# Mutating a minibinder against PilZ

The target was the pilus assembly protein PilZ from Nitrobacteraceae.

Target sequence: MEDKREHERRRVLKGGKIVFNGGRSAIDCTIRNLSAGGATLQVESPLGIPDTFELVVHPDNIIKSCRMAWKKENLIGVAFQKTS

Starting minibinder: GPPVSPEDVMNIIIDNFNAGLISAEQADDYRETVADISGEDYEFVSFAAGGKARRRRRRKARREAYKGLSKKERQRALRELLAELEAIAAAAA

Predicted complex (target, then binder):
């Protein structure tokens, strides 16, 4: 249960959910890259995803407030909300 | 080392921007450079205000400039950009 540090050096493939519309809408995603400041998300389609949303990161169900930064085909890049 | 993906570089740009280490205009310019090196069509939600029409015309010219690069040359360009962004983060730590 101890080697979580190694994941910060490699691409991380985690499941996630993009949640918006006051929690009424959710889209499954794969989190391909995750850092303190942002992530790359893979989705089936980026259509209908707003510029801001919450990301639930599985399996720990950590919630990140996100701002969409870029998209290409079925990938989207997000910036996490600043805390300072 | 392993090949550098454009998405890895995009994420580091976002990290530097979120940490206040680069300006919104710098972040937009770095992201456009990643797209030009990769040859991929990205849509950006701009961090900086204004300038969208001028950006489209200059982007076409930049994509032509990178069109002939080999896979190895594109990787070298991505690695150099990655190193620049990592140096910015390291200098701030």
């Amino acid at each position: 249960m101890e080697d979580k540090r190694e994941h910060e050096r490699r691409r991380v493939l985690k499941g996630g959910k993009i949640v918006f519309n006051g929690g009424r809408s959710a889209i499954d995603c794969t989190i391909r890259n995750l850092s303190a400041g942002g992530a790359t998300l893979q989705v089936e389609s980026p259509l209908g995803i707003p510029d801001t949303f919450e990301l639930v990161v599985h399996p720990d169900n950590i919630i990140k407030s996100c701002r969409m930064a870029w998209k290409k085909e079925n990938l989207i890049g997000v910036a996490f909300q600043k805390t300072s | 080392g392993p090949p550098v993906s454009p998405e890895d570089v995009m994420n580091i740009i976002i990290d530097n921007f979120n940490a206040g280490l680069i300006s919104a205009e710098q972040a937009d310019d770095y992201r456009e450079t990643v797209a030009d090196i990769s040859g991929e069509d990205y849509e950006f939600v701009s961090f900086a205000a204004g300038g969208k029409a001028r950006r489209r015309r200059r982007r076409k010219a930049r994509r032509e400039a990178y069109k002939g690069l080999s896979k190895k040359e594109r990787q070298r360009a991505l690695r150099e950009l990655l190193a620049e962004l990592e140096a910015i983060a390291a200098a701030a730590a």

All structures were computed, and every effect on binding described here is a prediction rather than a measurement.

## Design 1: E7L, D41G, F44H

Mutations were made in the reference, the best binder so far, initially the starting sequence. Binder E7, in helix 1, lay against target T40, W70 and L75 and formed a salt bridge with K72. Loop residue D41 grazed target K71 and K72, and strand residue F44 rested on W70.

The design ranked far lower, with no reliable pose. Losing the salt bridge while placing a polar ring beside W70 may have been responsible.

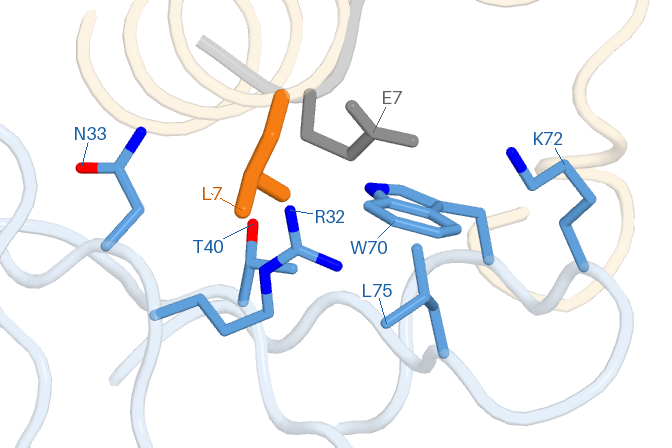
E7L, overlaid on the earlier pose, near target T40, W70, K72 and L75, with the old side chain gray, the new one orange and target residues blue. In every panel, a dashed line is a polar contact in that particular model; only those that persist from model to model count as bonds in the text.

## Design 2: I14K, F17V

Both positions sat in helix 1, where I14 contacted target A79 and F17 brushed R67.

This pair ranked far below the reference and could not be placed confidently. Lysine probably suited the nonpolar surface at A79 poorly.

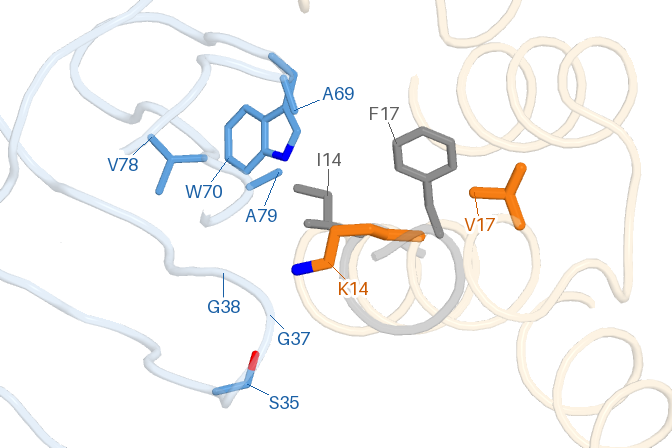
I14K and F17V with target A69, W70, V78 and A79.

## Design 3: N11M, I14Y, Y42I

In helix 1, N11 touched target N33 and hydrogen-bonded to S35 and the A39 backbone, while I14 met A79. Loop residue Y42 leaned on target W70 and K72.

The ranking fell steeply, and no dependable pose emerged. Tyrosine may have crowded position 14, and isoleucine may have covered W70 poorly.

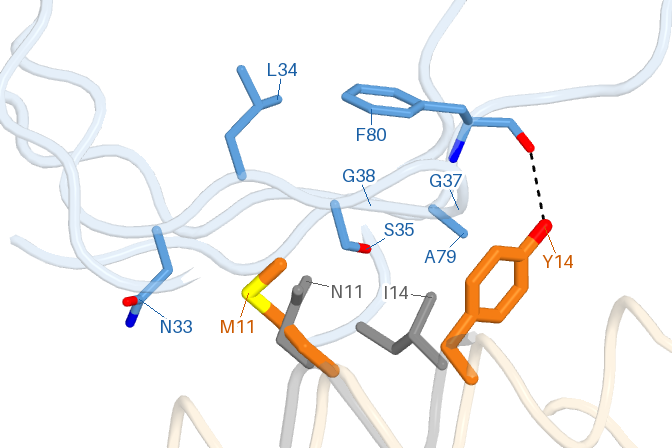
N11M and I14Y with target N33, S35, G38 and A79.

## Design 4: M10Q, Y42Q, F44M

M10 in helix 1, Y42 and F44 all pressed on target W70, with Y42 also reaching K72.

Together the mutations ranked lower. Q10 still touched W70, but Q42 kept only K72 and M44 merely skimmed A69 and W70. Binder D8 also lost its hydrogen bond to target N33. Thinner nonpolar cover around the tryptophan was a plausible cause.

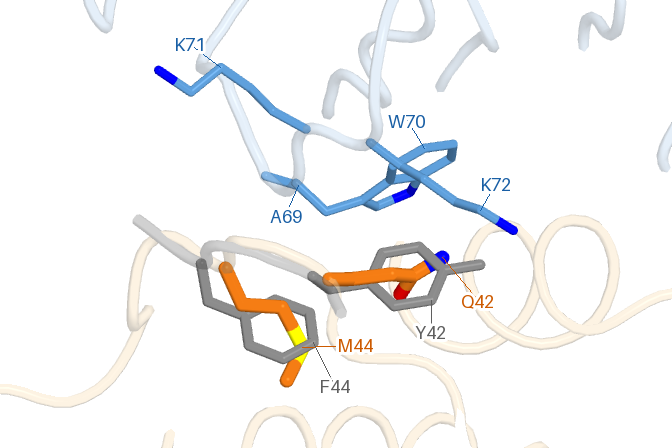
Y42Q and F44M with target A69, W70 and K72.

## Design 5: F17L, Y42K

F17 had only a glancing contact with target R67, whereas Y42 lay against W70 and K72.

The design ranked much lower and lacked a trustworthy pose. Lysine removed an aromatic ring and brought positive charge near target K72, either of which could have hurt.

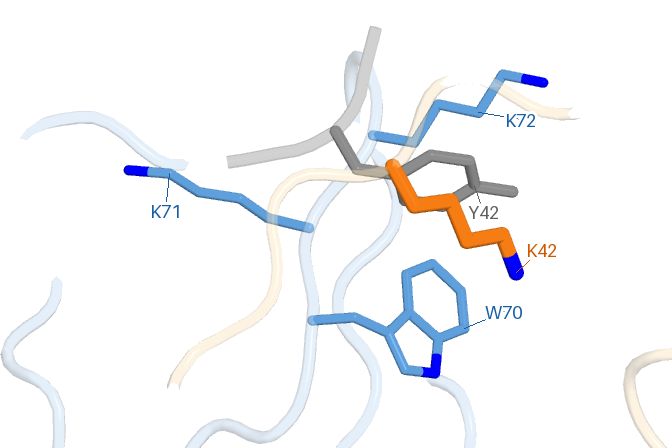
Y42K with target W70, K71 and K72.

## Design 6: N11M, K52A

N11 hydrogen-bonded to target S35 and the A39 backbone and touched N33. K52, in helix 3, had no lasting target contact.

This design ranked higher and became the reference. M11 spread across target N33, S35, G38, A39 and T40, and binder S46 gained a backbone hydrogen bond to R67. With A52 making no steady contact, methionine's broad packing probably outweighed the lost hydrogen bonds. That also pointed to I14Y or Y42I as the trouble in design 3.

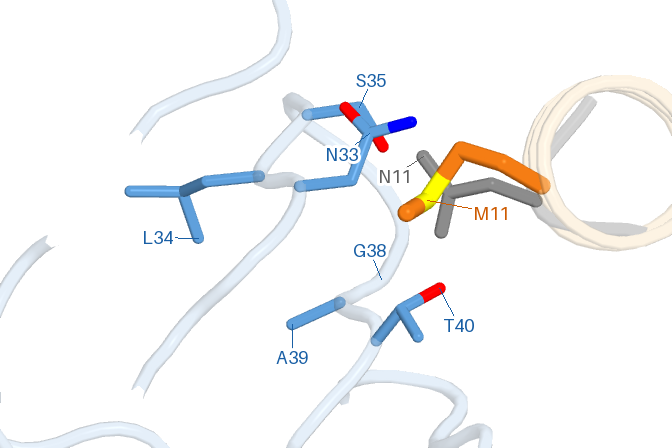
N11M with target N33, S35, G38, A39 and T40.

## Design 7: D15Q, Y42E, E86Y

D15, in helix 1, hydrogen-bonded to target S35 and the G37 backbone. Y42 covered W70 and K72, and E86 in helix 4 formed a salt bridge with target R9.

The combination ranked far lower, with its pose uncertain. An acid near K72 did not rescue it, perhaps because the tyrosine ring or the fit of D15 mattered more.

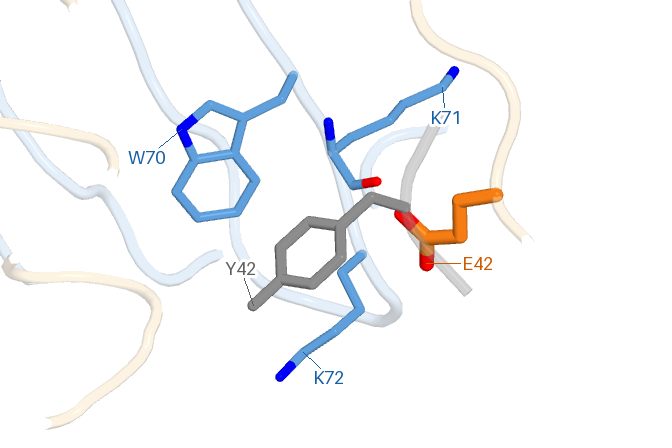
Y42E, overlaid on the earlier pose, with target W70, K71 and K72.

## Design 8: Y42I, F47Y

These loop residues flanked the binder's strand, Y42 meeting target W70 and K72, and F47 meeting R67.

The design fell far down the ranking and gave no credible pose. Branched isoleucine may have been a poor substitute for a flat ring, although the added hydroxyl at 47 could also have interfered.

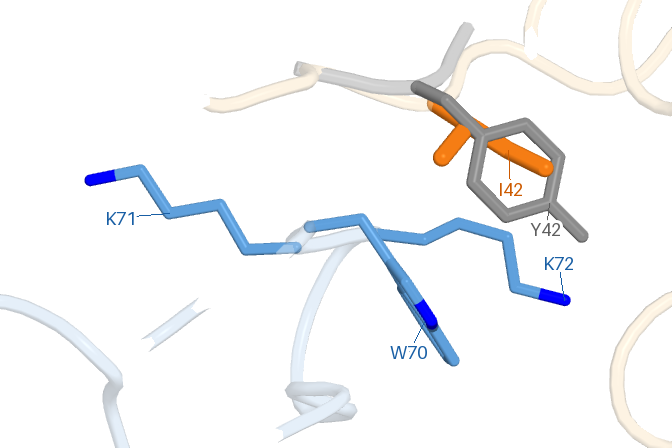
Y42I with target W70, K71 and K72.

## Design 9: E7I, E40W, E43M

E7 and loop residue E40 formed salt bridges with target K72, and E7 also touched W70 and L75. Strand residue E43 held target K71 through both its charge and its backbone.

Replacing these acids ranked lower. I7 met T40 and W70, W40 lay on K72, and M43 kept the backbone bond, but the salt bridges were gone. Packing alone apparently served these lysines less well.

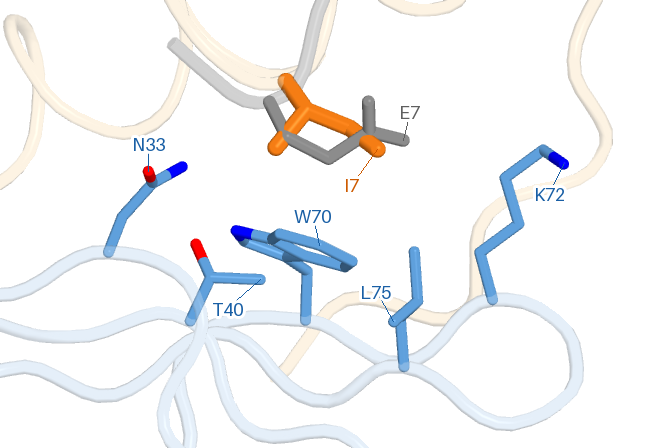
E7I with target T40, W70, K72 and L75.

## Design 10: I14V, S46A

I14 sat against target A69 and A79, and loop residue S46 made a backbone hydrogen bond to R67.

The pair ranked below the reference. The pose shifted, V14 kept only A69, and A46 lost R67. Binder M11 moved from target N33, S35 and A39 toward W70 and G77. The shorter valine may have let the helix settle differently.

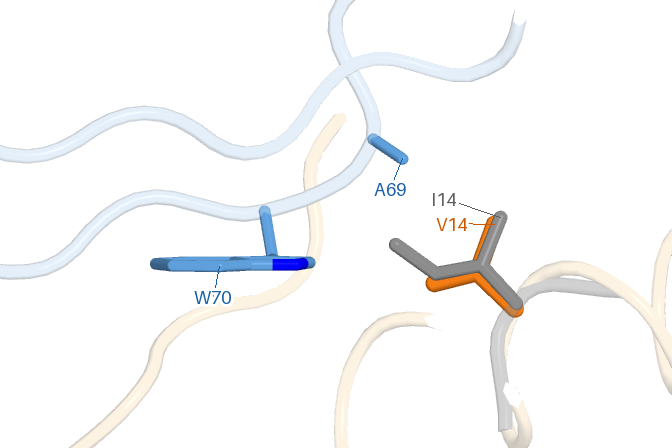
I14V, with the old binder overlaid on the new pose, beside target A69 and W70.

## Design 11: I14A, D15E

I14 contacted target A69 and A79, while its neighbor D15 hydrogen-bonded to S35 and the G37 backbone.

A far lower ranking followed. A14 scarcely reached A79, and E15 kept the S35 bond but only rested against G37. Alanine probably left a gap, and glutamate may have been too long for the backbone bond.

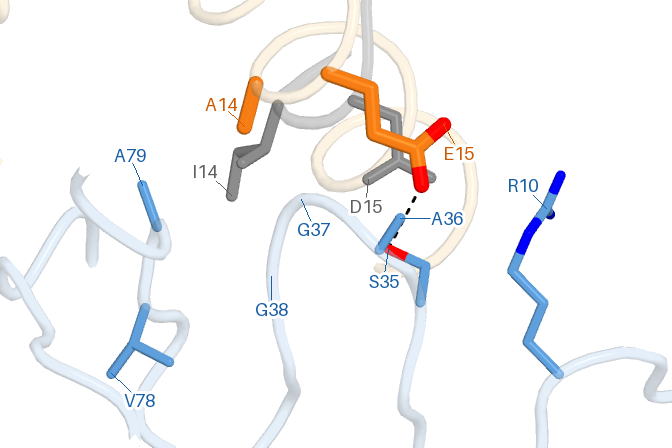
D15E and I14A with target S35, G37, V78 and A79.

## Design 12: S5D, I14V

S5, in the loop before helix 1, had no persistent target contact. I14 touched target A69 and A79.

This design ranked lower. D5 made no steady contact, V14 retained only A79, and binder M11 lost target T40. As in design 10, valine seemed too short to span both alanines.

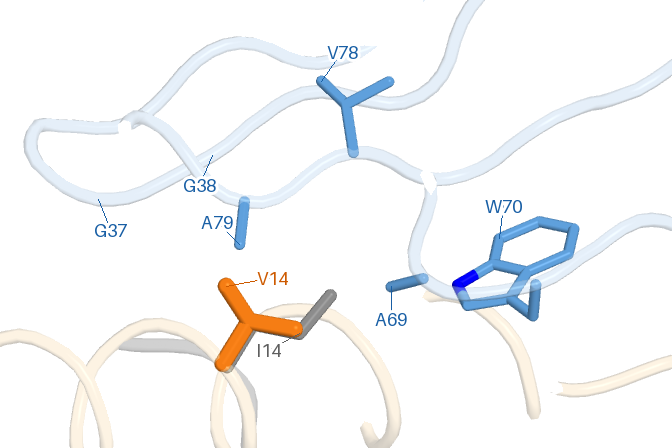
I14V with target A69, W70, V78 and A79.

## Design 13: S5D, R31M

S5 was free of steady contacts, and R31 in helix 2 hydrogen-bonded to the backbone of target A69.

The design ranked above the reference and replaced it. M31 settled on target W70, D5 formed a salt bridge with R10, and binder V45 gained a backbone bond to R67. Methionine likely suited the tryptophan better than a charged arginine, though D5 may have contributed.

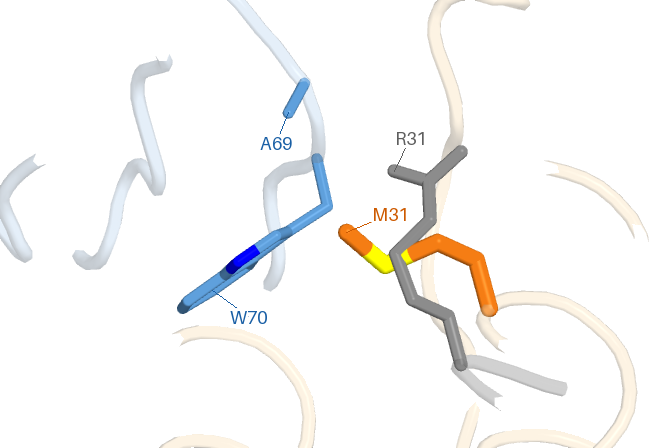
R31M with target A69 and W70.

## Design 14: P3Y, E7L, F47I

Loop residue P3 had no regular target contact. E7 touched target W70 and L75 and paired with K72, while F47 now covered R67, A69 and A79.

These mutations ranked lower. L7 kept only W70, neither Y3 nor I47 engaged the target steadily, and binder E40 lost its salt bridge to K72. The unpaired lysine and the missing ring were both plausible costs.

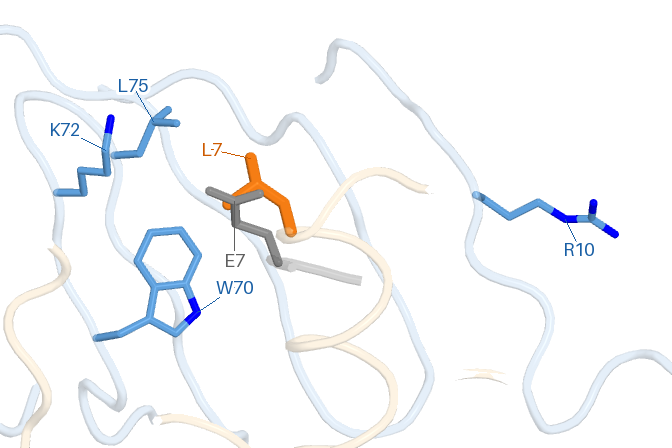
E7L with target W70, K72 and L75.

## Design 15: E7D, E25D, F44L

E7 contacted target W70, L75 and K72, and F44 rested on W70. E25, in helix 2, had no stable target contact.

The design ranked higher and was carried forward as the reference. D7 kept W70 and the K72 salt bridge, L44 only brushed A69 and W70, and D25 remained unengaged. Binder M31 gained target A69, perhaps given room by the smaller leucine, but the contacts did not clearly explain the improvement.

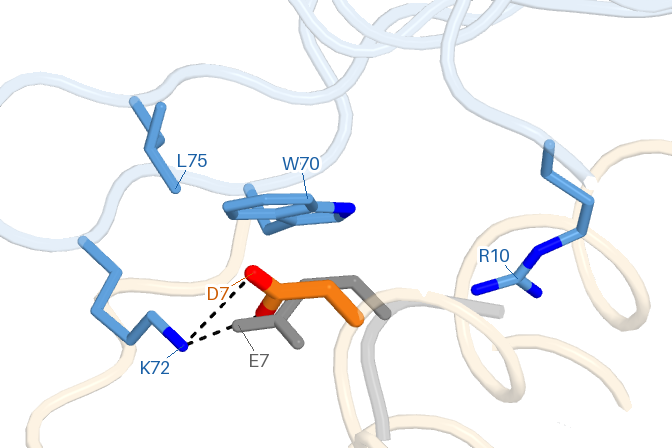
E7D with target W70, K72 and L75.

## Design 16: V45R, L82F, E86M

Strand residue V45 touched target M68 and A69 and made backbone hydrogen bonds with R67 and A69. L82 and E86, in helix 4, had no steady contacts in this reference.

The ranking was essentially unchanged, so the reference stayed. R45 kept the A69 bond and gained a salt bridge to target D51, but lost the R67 bond and approached the positive K71. These effects may have cancelled. F82 and M86 remained unengaged.

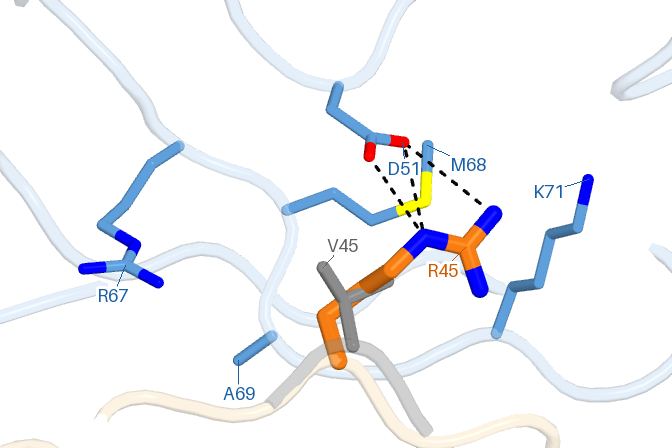
V45R with target D51, R67, M68, A69 and K71.

## Design 17: N18E, F47L

N18, in helix 1, hydrogen-bonded to the backbone of target G37 and F80. F47 lay across R67, A69 and A79.

The pair ranked lower. E18 touched G37 and A79 and made a backbone bond with K82, but lost the original hydrogen bonds. L47 engaged only R67. Asparagine's amide can donate hydrogen bonds where glutamate's carboxylate cannot, which may have mattered alongside leucine's reduced coverage.

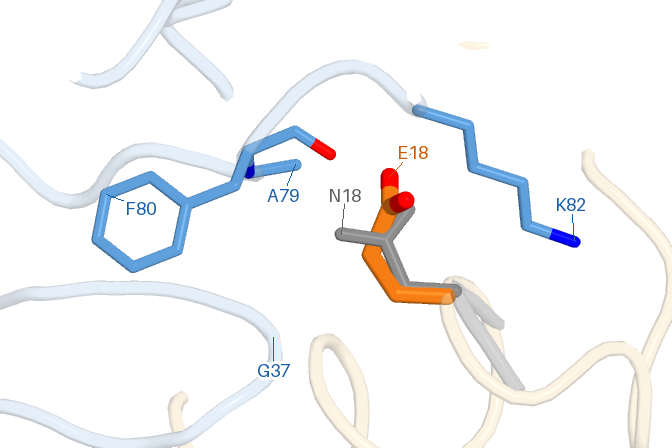
N18E with target G37, A79, F80 and K82.

## Design 18: D7E, L44W

D7 touched target W70 and formed a salt bridge with K72, while L44 grazed A69 and W70.

This design ranked far lower. E7 met W70 and L75 without the salt bridge, and W44 lay on W70. Binder I14, N18 and M31 lost packing against target V78, G37 and A69, respectively. Since earlier references had carried E7, the bulky tryptophan was the likelier cause.

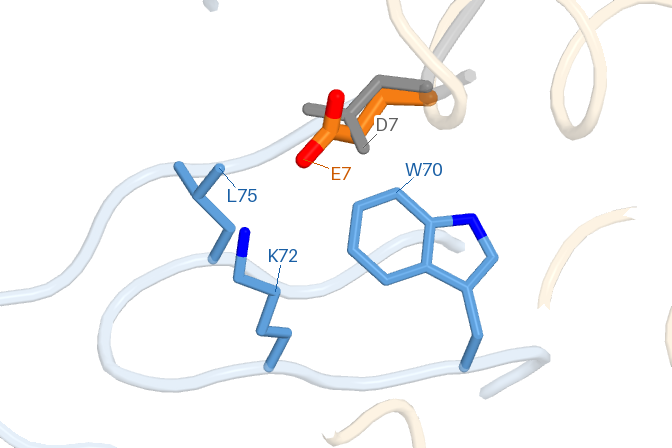
D7E with target W70, K72 and L75.

## Design 19: D5N, I14T

D5 no longer had a steady contact, and I14 nestled against target A69, V78 and A79.

The design ranked about level with the reference, which was retained. N5 stayed unengaged and T14 kept only A79, while binder D8 gained a salt bridge to target R11 and M11 regained T40. These gains may have compensated, but why threonine fared better than the similarly sized valine remained unclear.

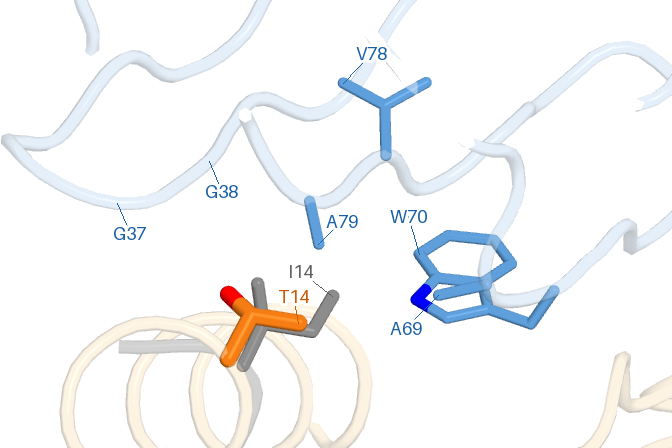
I14T with target A69, V78 and A79.

## The final reference

Design 15 was the best overall, ranking far higher than the start, with a confidently predicted interface. It carried S5D, E7D, N11M, E25D, R31M, F44L and K52A.

Final sequence: GPPVDPDDVMMIIIDNFNAGLISADQADDYMETVADISGEDYELVSFAAGGAARRRRRRKARREAYKGLSKKERQRALRELLAELEAIAAAAA

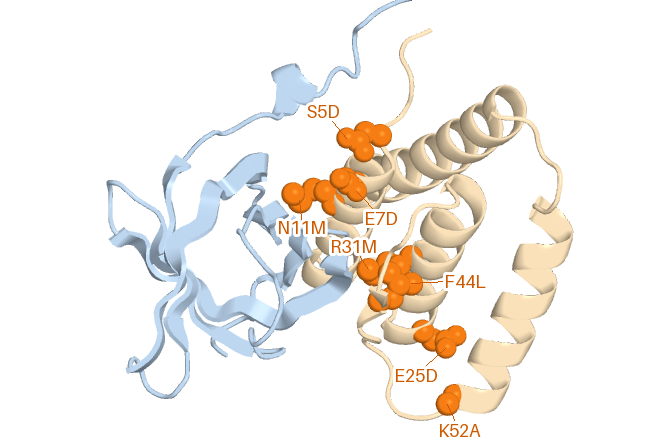
The final complex, with the target pale blue, the binder pale orange and side chains that differ from the start as orange spheres.

## What the predictions favored against PilZ

Because mutations came in groups, preferences at single positions were inferences. The predictions favored surrounding target W70 with binder M10, M31 and Y42, with a modest leucine nearby at 44. Acids at binder positions 7, 40 and 43 complemented target K71 and K72, while the backbone of binder residues 43, 45 and 46 bonded to the target strand from R67 to K71.

In helix 1, the favored side chains were methionine at 11 against target N33, S35 and A39, and isoleucine at 14 against A69, V78 and A79, although threonine was tolerated there. Short, polar D15 and N18 supplied hydrogen bonds around target S35, G37 and F80. Binder F47 covered target R67, A69 and A79.

The predictions argued against replacing Y42 or F47, removing the acid at 7, lengthening D15 or N18, putting tryptophan at 44, or placing alanine, valine, lysine or tyrosine at 14.